# A minibinder against Fiersviridae coat protein

The target is the coat protein from Fiersviridae.

Target sequence: MPAIAPLVLNDGQATPVAHTFSPVNIDAAGVARFADRSGGVAIGYPVVSYSQRAPTKGSRNYRMTVKVSTPILEQTSASTATGIQPAPTKAYEPLCNIEFVLPERSTLAQRKDLLAYVKNLLGNAIITSGVQDFESIY

Starting binder: SDEVTRLVYLLWDYLEKGRIDRAVRTLRRTMRESRREMRRGLRRARSGEEREMARDAFEYNRENLREIVKQYEKKFSRRQLRRARRLLNQ

Backbone model:
Amino acid sequence: MPAIAPLVLNDGQATPVAHTFSPVNIDAAGVARFADRSGGVAIGYPVVSYSQRAPTKGSRNYRMTVKVSTPILEQTSASTATGIQPAPTKAYEPLCNIEFVLPERSTLAQRKDLLAYVKNLLGNAIITSGVQDFESIY
Amino acid sequence: SDEVTRLVYLLWDYLEKGRIDRAVRTLRRTMRESRREMRRGLRRARSGEEREMARDAFEYNRENLREIVKQYEKKFSRRQLRRARRLLNQ
């Protein structure tokens, strides 16, 4: 059984800040969940999940699914009539899903290359300008 | 696993606020729900590997809960800590 370890991930601000995503659970389907609790409101916790699925009869591939969500809470203020703070709600939720489909017969060298290309691609201007600035590649 | 996730978040919240009796009650619920999830996984398993995965997930979750309790143990009384440790060893 693997050691229980948090994920420490820098944010994307001008001066990056490290955030700790603490282990929440692994469910019976093998989905591991990690949460950054620094904001203090559970519906707003950034969450990373990771799962691996073994090959099936109809598909001789390992599949790894990565999901990252960063919920944004509605801004709230106390009612002037009562002074009571309303319960927080989620305004919207940026989300990323990544799936690796890796044939059982693939070599370690091939899998290393694929992972490296994905890692490097996410930092390339074609991706960053789209994701950060909504720029079209057209 | 949505219920287990909710209970772990609630457990953290009670621990942060120093509401340790509620945290211990929440820990009991979390262990119960995690065990139920394991049992459902065992019933649905189609192979020995899937059964092993369900058991390993439960053990991982139990060890994670032990680590959470350890991180906040200075807030527990001796009696509260003994109760929490007993729940985690069942």
């Amino acid at each position: 059984m693997p050691a229980i370890a948090p994920l420490v991930l820098n944010d994307g601000q001008a001066t990056p800040v490290a955030h700790t995503f603490s282990p929440v659970n692994i469910d019976a389907a093998g989905v591991a969940r990690f949460a950054d609790r620094s904001g203090g409101v559970a519906i707003g916790y950034p969450v990373v999940s990771y799962s691996q699925r073994a090959p099936t009869k109809g598909s001789r591939n390992y599949r790894m699914t990565v999901k990252v969500s960063t919920p944004i809470l509605e801004q709230t203020s106390a009612s002037t009539a009562t002074g009571i703070q309303p319960a927080p709600t989620k305004a919207y939720e940026p989300l990323c899903n990544i799936e690796f489909v890796l044939p059982e017969r693939s070599t370690l060298a091939q899998r290393k290359d694929l992972l490296a290309y994905v890692k490097n691609l996410l930092g390339n201007a074609i991706i960053t300008s789209g994701v950060q600035d909504f720029e079209s590649i057209y | 696993s949505d219920e287990v996730t909710r209970l772990v978040y609630l457990l953290w919240d009670y621990l942060e606020k120093g509401r340790i009796d509620r945290a211990v009650r929440t820990l009991r619920r979390t262990m119960r729900e995690s065990r139920r999830e394991m049992r459902r996984g065992l019933r649905r398993a189609r192979s020995g590997e899937e059964r092993e995965m369900a058991r390993d997930a439960f053990e991982y979750n139990r060890e994670n809960l032990r680590e959470i309790v350890k991180q906040y143990e200075k807030k527990f009384s001796r009696r509260q800590l003994r109760r929490a440790r007993r729940l985690l060893n069942q």

All structures and outcomes here are computed, with each effect drawn from a comparison of modelled interfaces rather than from measurement.

## The target's Pro23 to Ala28 stretch

The T5L mutant underperforms the starting design by a wide margin in silico. Thr5, in binder helix 1, rests on target Val24 and hydrogen-bonds to target Asn25 and Arg33. Leucine has no hydroxyl to make those bonds, which may be why the mutant finds no reliable placement.

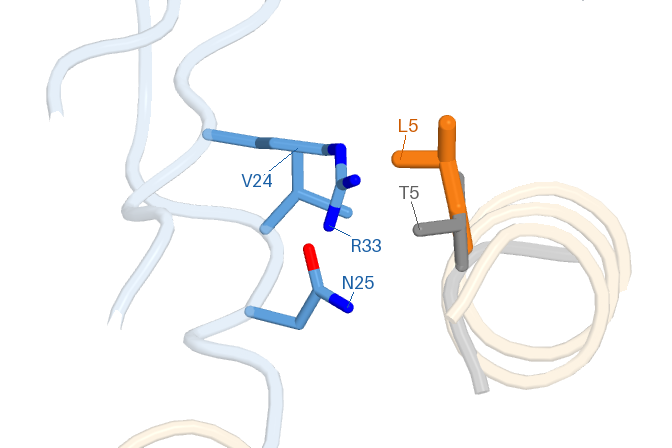
T5L beside target Val24, Asn25 and Arg33, with the old side chain gray, the new one orange and target residues blue. These views use one predicted model apiece and draw its polar contacts as dashes; some don't hold up in repeat predictions, and the text doesn't count them.

E37K is predicted to be strongly deleterious. Glu37, in binder helix 2, lies against target Asp27 and Ala28, and with lysine the binding mode becomes uncertain. A positive charge near an aspartate looks attractive, so the contacts do not explain the loss.

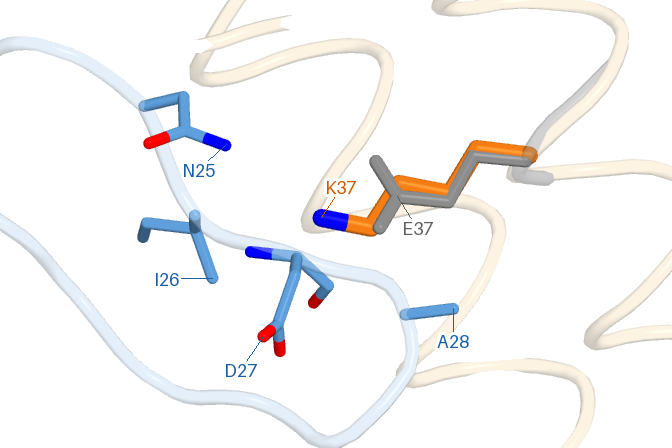
E37K overlaid on the earlier pose, near target Asp27 and Ala28.

Y60I is expected to hurt badly. In binder helix 3, Tyr60 covers target Ile4 and Ile26, whereas the mutant has no dependable docked structure. A shorter, branched side chain probably cannot replace the ring's broad face.

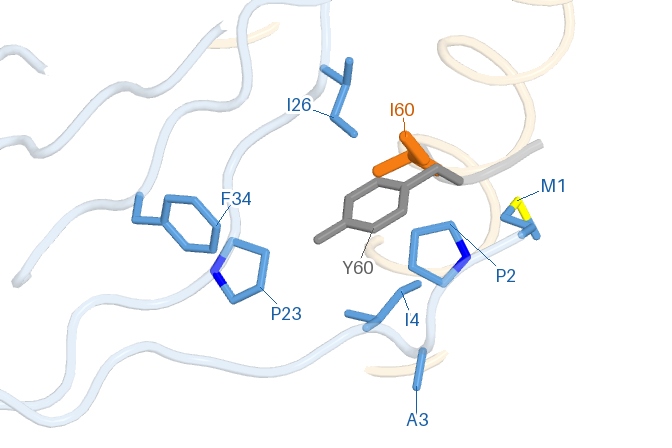
Y60I overlaid on the earlier pose, near target Ile4 and Ile26.

N64H also falls far behind in silico. Asn64, in binder helix 3, touches target Ile4 and Pro23 and hydrogen-bonds to the backbone of Pro23 and Val24. Histidine leaves the complex poorly defined, perhaps because its ring cannot reproduce the amide's bonding geometry.

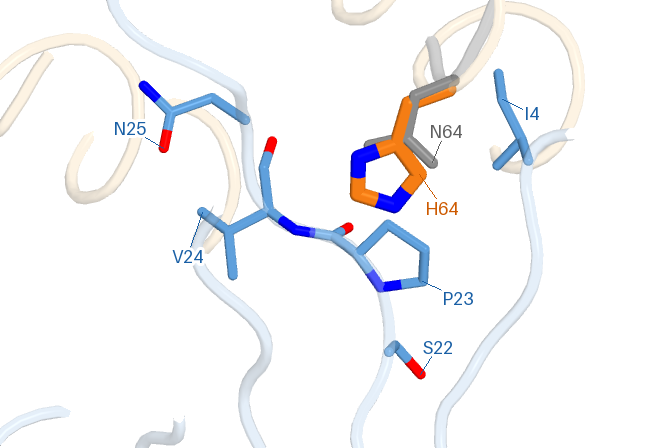
N64H overlaid on the earlier pose, near target Ile4, Pro23 and Val24.

T5L/E37D/M53I outperforms the starting design in silico and becomes the best design so far. Binder Leu5 keeps contact with target Val24 without threonine's hydrogen bonds, and the shorter Asp37 bonds to the backbone of target Ala28. In helix 3, Met53 lay against target Ala29, while Ile53 only grazes Ala28 to Gly30. Binder Glu16 loses its salt bridge to target Arg37. No single swap can be credited, but since T5L alone does poorly, its effect evidently depends on its companions.

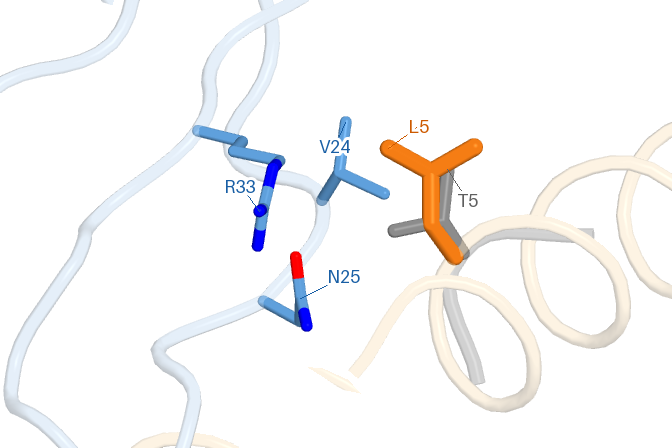
T5L with target Val24, Asn25 and Arg33.

## Helix 1 and the surface around target Val24

Y9F is predicted to be beneficial and is carried forward. Binder Phe9 meets the same target residues as the tyrosine: Val24, Ala35, Ala42 and Tyr45. This patch is largely nonpolar, so dropping the hydroxyl may avoid the cost of burying a polar group.

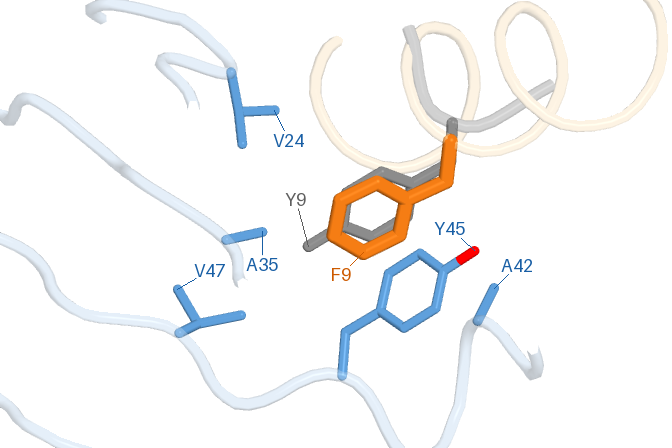
Y9F among target Val24, Ala35, Ala42 and Tyr45.

D2N/L5M/A54V is expected to hurt considerably. In the best design so far, binder Asp2 forms a salt bridge with target Arg33 and a hydrogen bond with Asn25, despite the like charge of nearby Asp27. Neutral Asn2 holds no lasting contact. Binder Met5 keeps target Val24 but loses Arg33, and Val54 in helix 3 brushes target Ala28 just as alanine does. Binder Asp37 also loses its backbone bond. The missing salt bridge is a plausible cause, though the swaps cannot be separated.

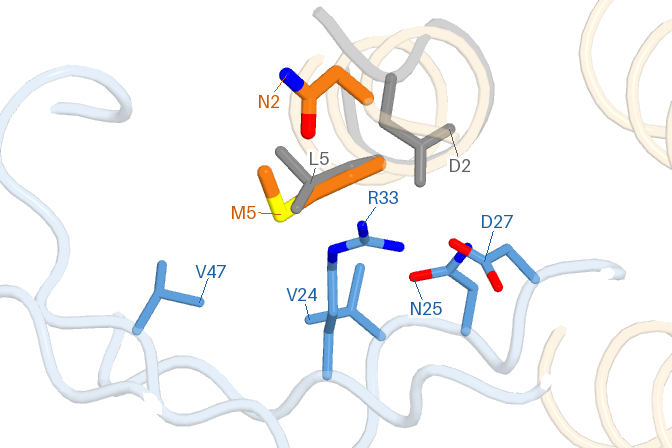
L5M and D2N near target Val24, Asn25, Asp27 and Arg33.

## Around target Ile4 and Arg37

The E63K mutant outperforms the best design so far in silico and takes its place. Glutamate and lysine at this helix 3 position both just skim target Ile4, so direct contacts offer no explanation for the gain.

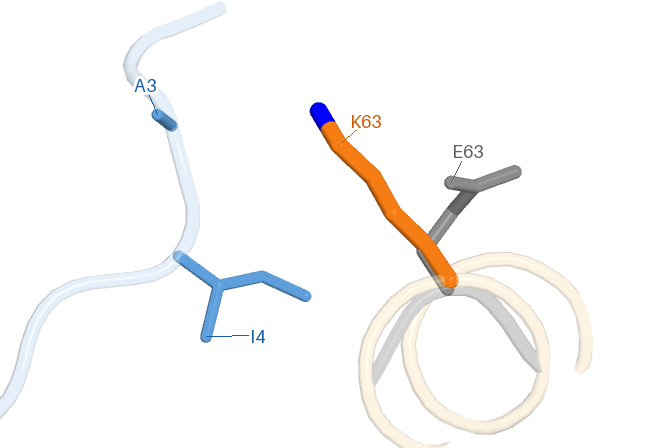
E63K next to target Ala3 and Ile4.

For W12L, the predicted effect is severely deleterious. Trp12, in binder helix 1, spans target Ser22, Val24 and Arg37, but leucine reaches only Arg37. Binder Phe9 picks up contact with that arginine, while Asn64 loses target Ile4 and Pro23, including the bond to the Pro23 backbone. The large indole may help seat helix 3 as well as its own helix.

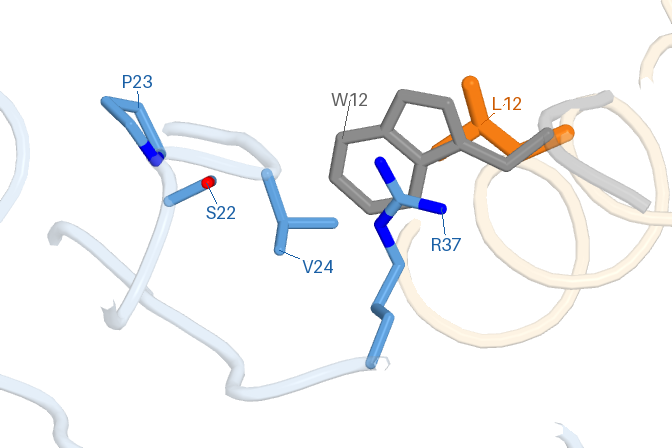
W12L facing target Ser22, Val24 and Arg37.

Y60L underperforms in silico, plainly though not drastically. Binder Leu60 retains target Ile4 and Ile26 and adds Met1, which binder Asp56 now touches and whose backbone bonds to binder Lys63. Binder Asn64, however, loses target Ile4. The new contacts at the target's N-terminus apparently do not make up for the aromatic ring.

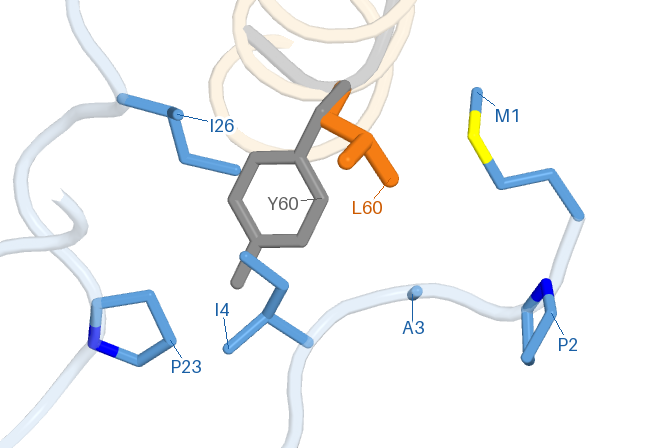
Y60L with target Met1, Ile4 and Ile26.

## From target Ser22 to Gly30

D37F/A57L/Y60R is expected to hurt greatly. No convincing complex emerges, and the blame cannot be divided. Binder Phe37 lacks a side-chain group to bond with target Ala28, Leu57 adds bulk where a small helix 3 alanine meets target Ile26, and Arg60 brings charge to two target isoleucines.

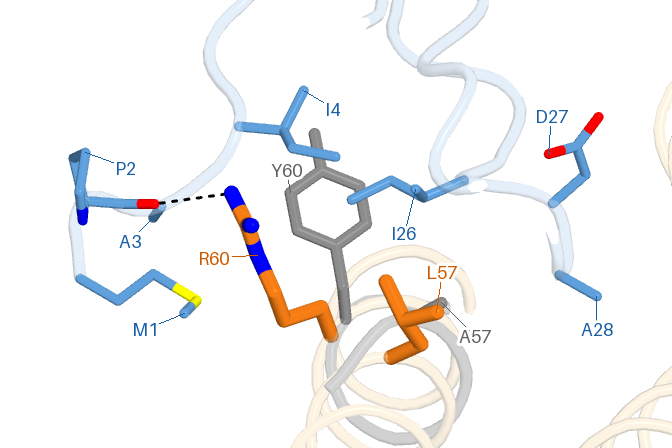
Y60R and A57L near target Ile4 and Ile26.

M38L is predicted to be highly deleterious. Met38, in binder helix 2, only brushes target Ala28, and leucine makes no persistent contact. Yet three interactions vanish elsewhere: binder Asp2 with target Arg33, binder Asp37 with the target Ala28 backbone, and binder Asn64 with target Ile4. Methionine may therefore matter by supporting the arrangement of the helices.

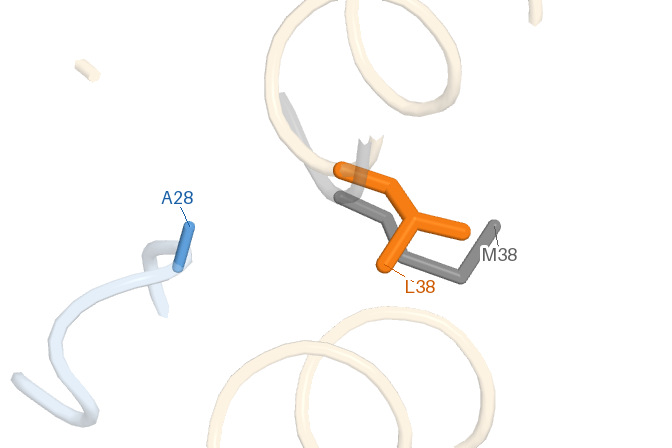
M38L beside target Ala28.

The W12Q mutant underperforms heavily in silico. Binder Gln12 touches and hydrogen-bonds to target Arg37 but gives up Ser22 and Val24. As with leucine, binder Phe9 gains target Arg37 while Asn64 loses target Ile4 and Pro23. Similar losses from polar and nonpolar replacements suggest that tryptophan's size and shape are what count.

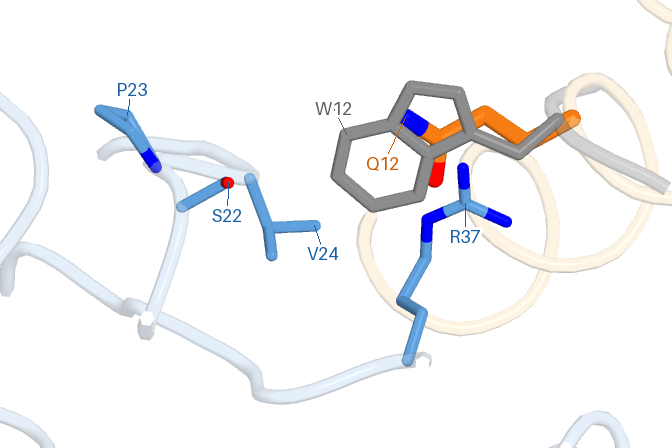
W12Q facing target Ser22, Val24 and Arg37.

I53V is predicted to be neutral, so isoleucine stays. Either binder side chain only grazes the target's Ala28 to Gly30 turn, where one carbon fewer seems to matter little.

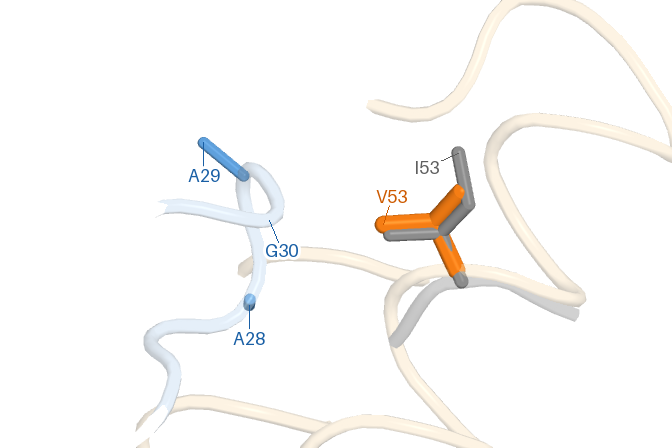
I53V near target Ala28, Ala29 and Gly30.

D37R/A54V/Y72R is expected to do substantial harm. Binder Ala54 and Tyr72, both in helix 3, only skim target Ala28 and Arg37 respectively, while binder Asp37 bonds to the Ala28 backbone. The mutant cannot be placed with confidence. Losing that bond could contribute, as could repulsion between binder Arg72 and target Arg37, but neither is tested alone.

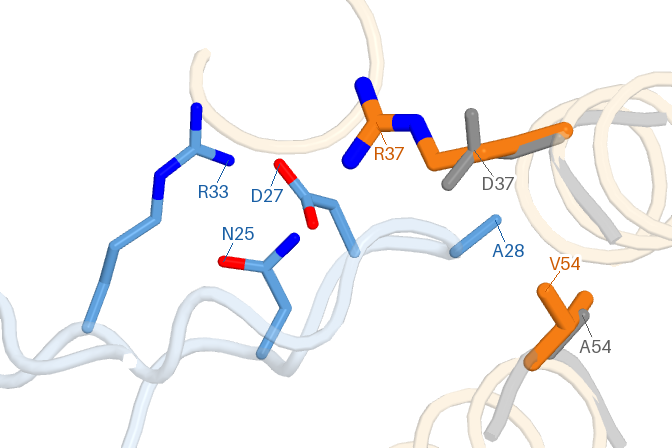
D37R and A54V overlaid on the earlier pose, near target Asp27 and Ala28.

V8M/M38F/Y60I trails the best design so far by a large margin in silico. In binder helix 1, Met8 rests on target Val24 as valine does, and Phe38 still just brushes target Ala28. Binder Ile60 keeps target Ile4 and Ile26 and, along with binder Asp56, gains Met1. Meanwhile binder Trp12 loses target Ser22, and Asn64 stops packing against target Ile4 and Pro23. This fits the earlier results at positions 38 and 60 without isolating a cause.

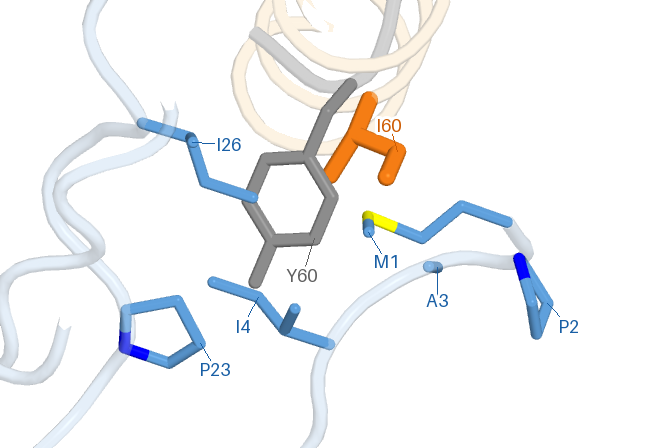
Y60I with target Met1, Ile4 and Ile26.

N61Y is predicted to be strongly deleterious. Asn61, in binder helix 3, lies against target Asn25 and hydrogen-bonds to the backbone of Ile26. With tyrosine, no trustworthy binding mode appears, probably because the ring is too bulky for so close an approach to the strand.

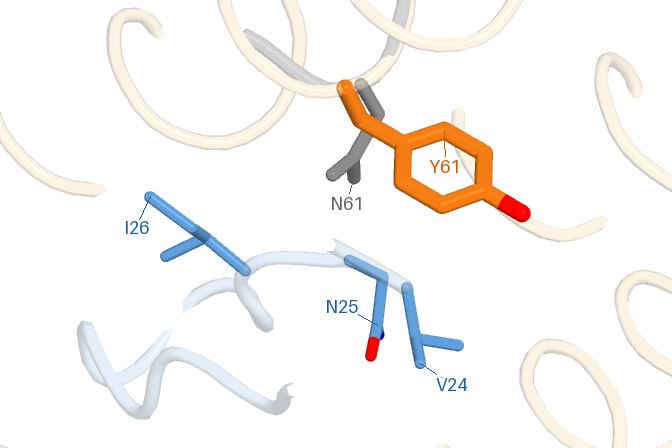
N61Y overlaid on the earlier pose, near target Asn25 and Ile26.

## What this target wants from a binder

The best design overall carries T5L/Y9F/E37D/M53I/E63K. It far outperforms the start in silico, and its interface is predicted with confidence.

Final binder: SDEVLRLVFLLWDYLEKGRIDRAVRTLRRTMRESRRDMRRGLRRARSGEEREIARDAFEYNRKNLREIVKQYEKKFSRRQLRRARRLLNQ

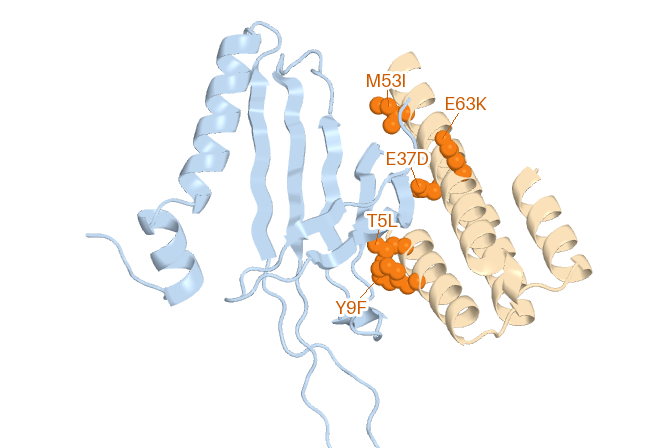
The final complex, with the target pale blue, the binder pale orange and side chains that differ from the start as orange spheres.

The predictions favor nonpolar cover for target Val24, supplied by binder Leu5, Val8, Phe9 and Trp12, although leucine at 5 is favored only in combination with other swaps. Position 9 prefers a ring without a hydroxyl, and position 12 a large aromatic that reaches from target Ser22 to Arg37. Target Ile4 and Ile26 are best served by binder Tyr60, with the small Ala57 also against Ile26.

They also favor short polar side chains along the target's exposed backbone: binder Asn64 at Pro23 and Val24, Asn61 at Ile26, and Asp37 at Ala28. An acidic binder residue 2 pairs with target Arg33, though its contribution and that of Asp37 are not isolated. At the margins, binder Met38 is worth keeping, lysine is preferred to glutamate at 63, and position 53 accepts isoleucine or valine.

The predictions argue against shrinking binder Trp12, trading Tyr60 for an aliphatic residue, replacing Asn61 or Asn64 with a ring, and placing a long, positively charged side chain at binder position 37.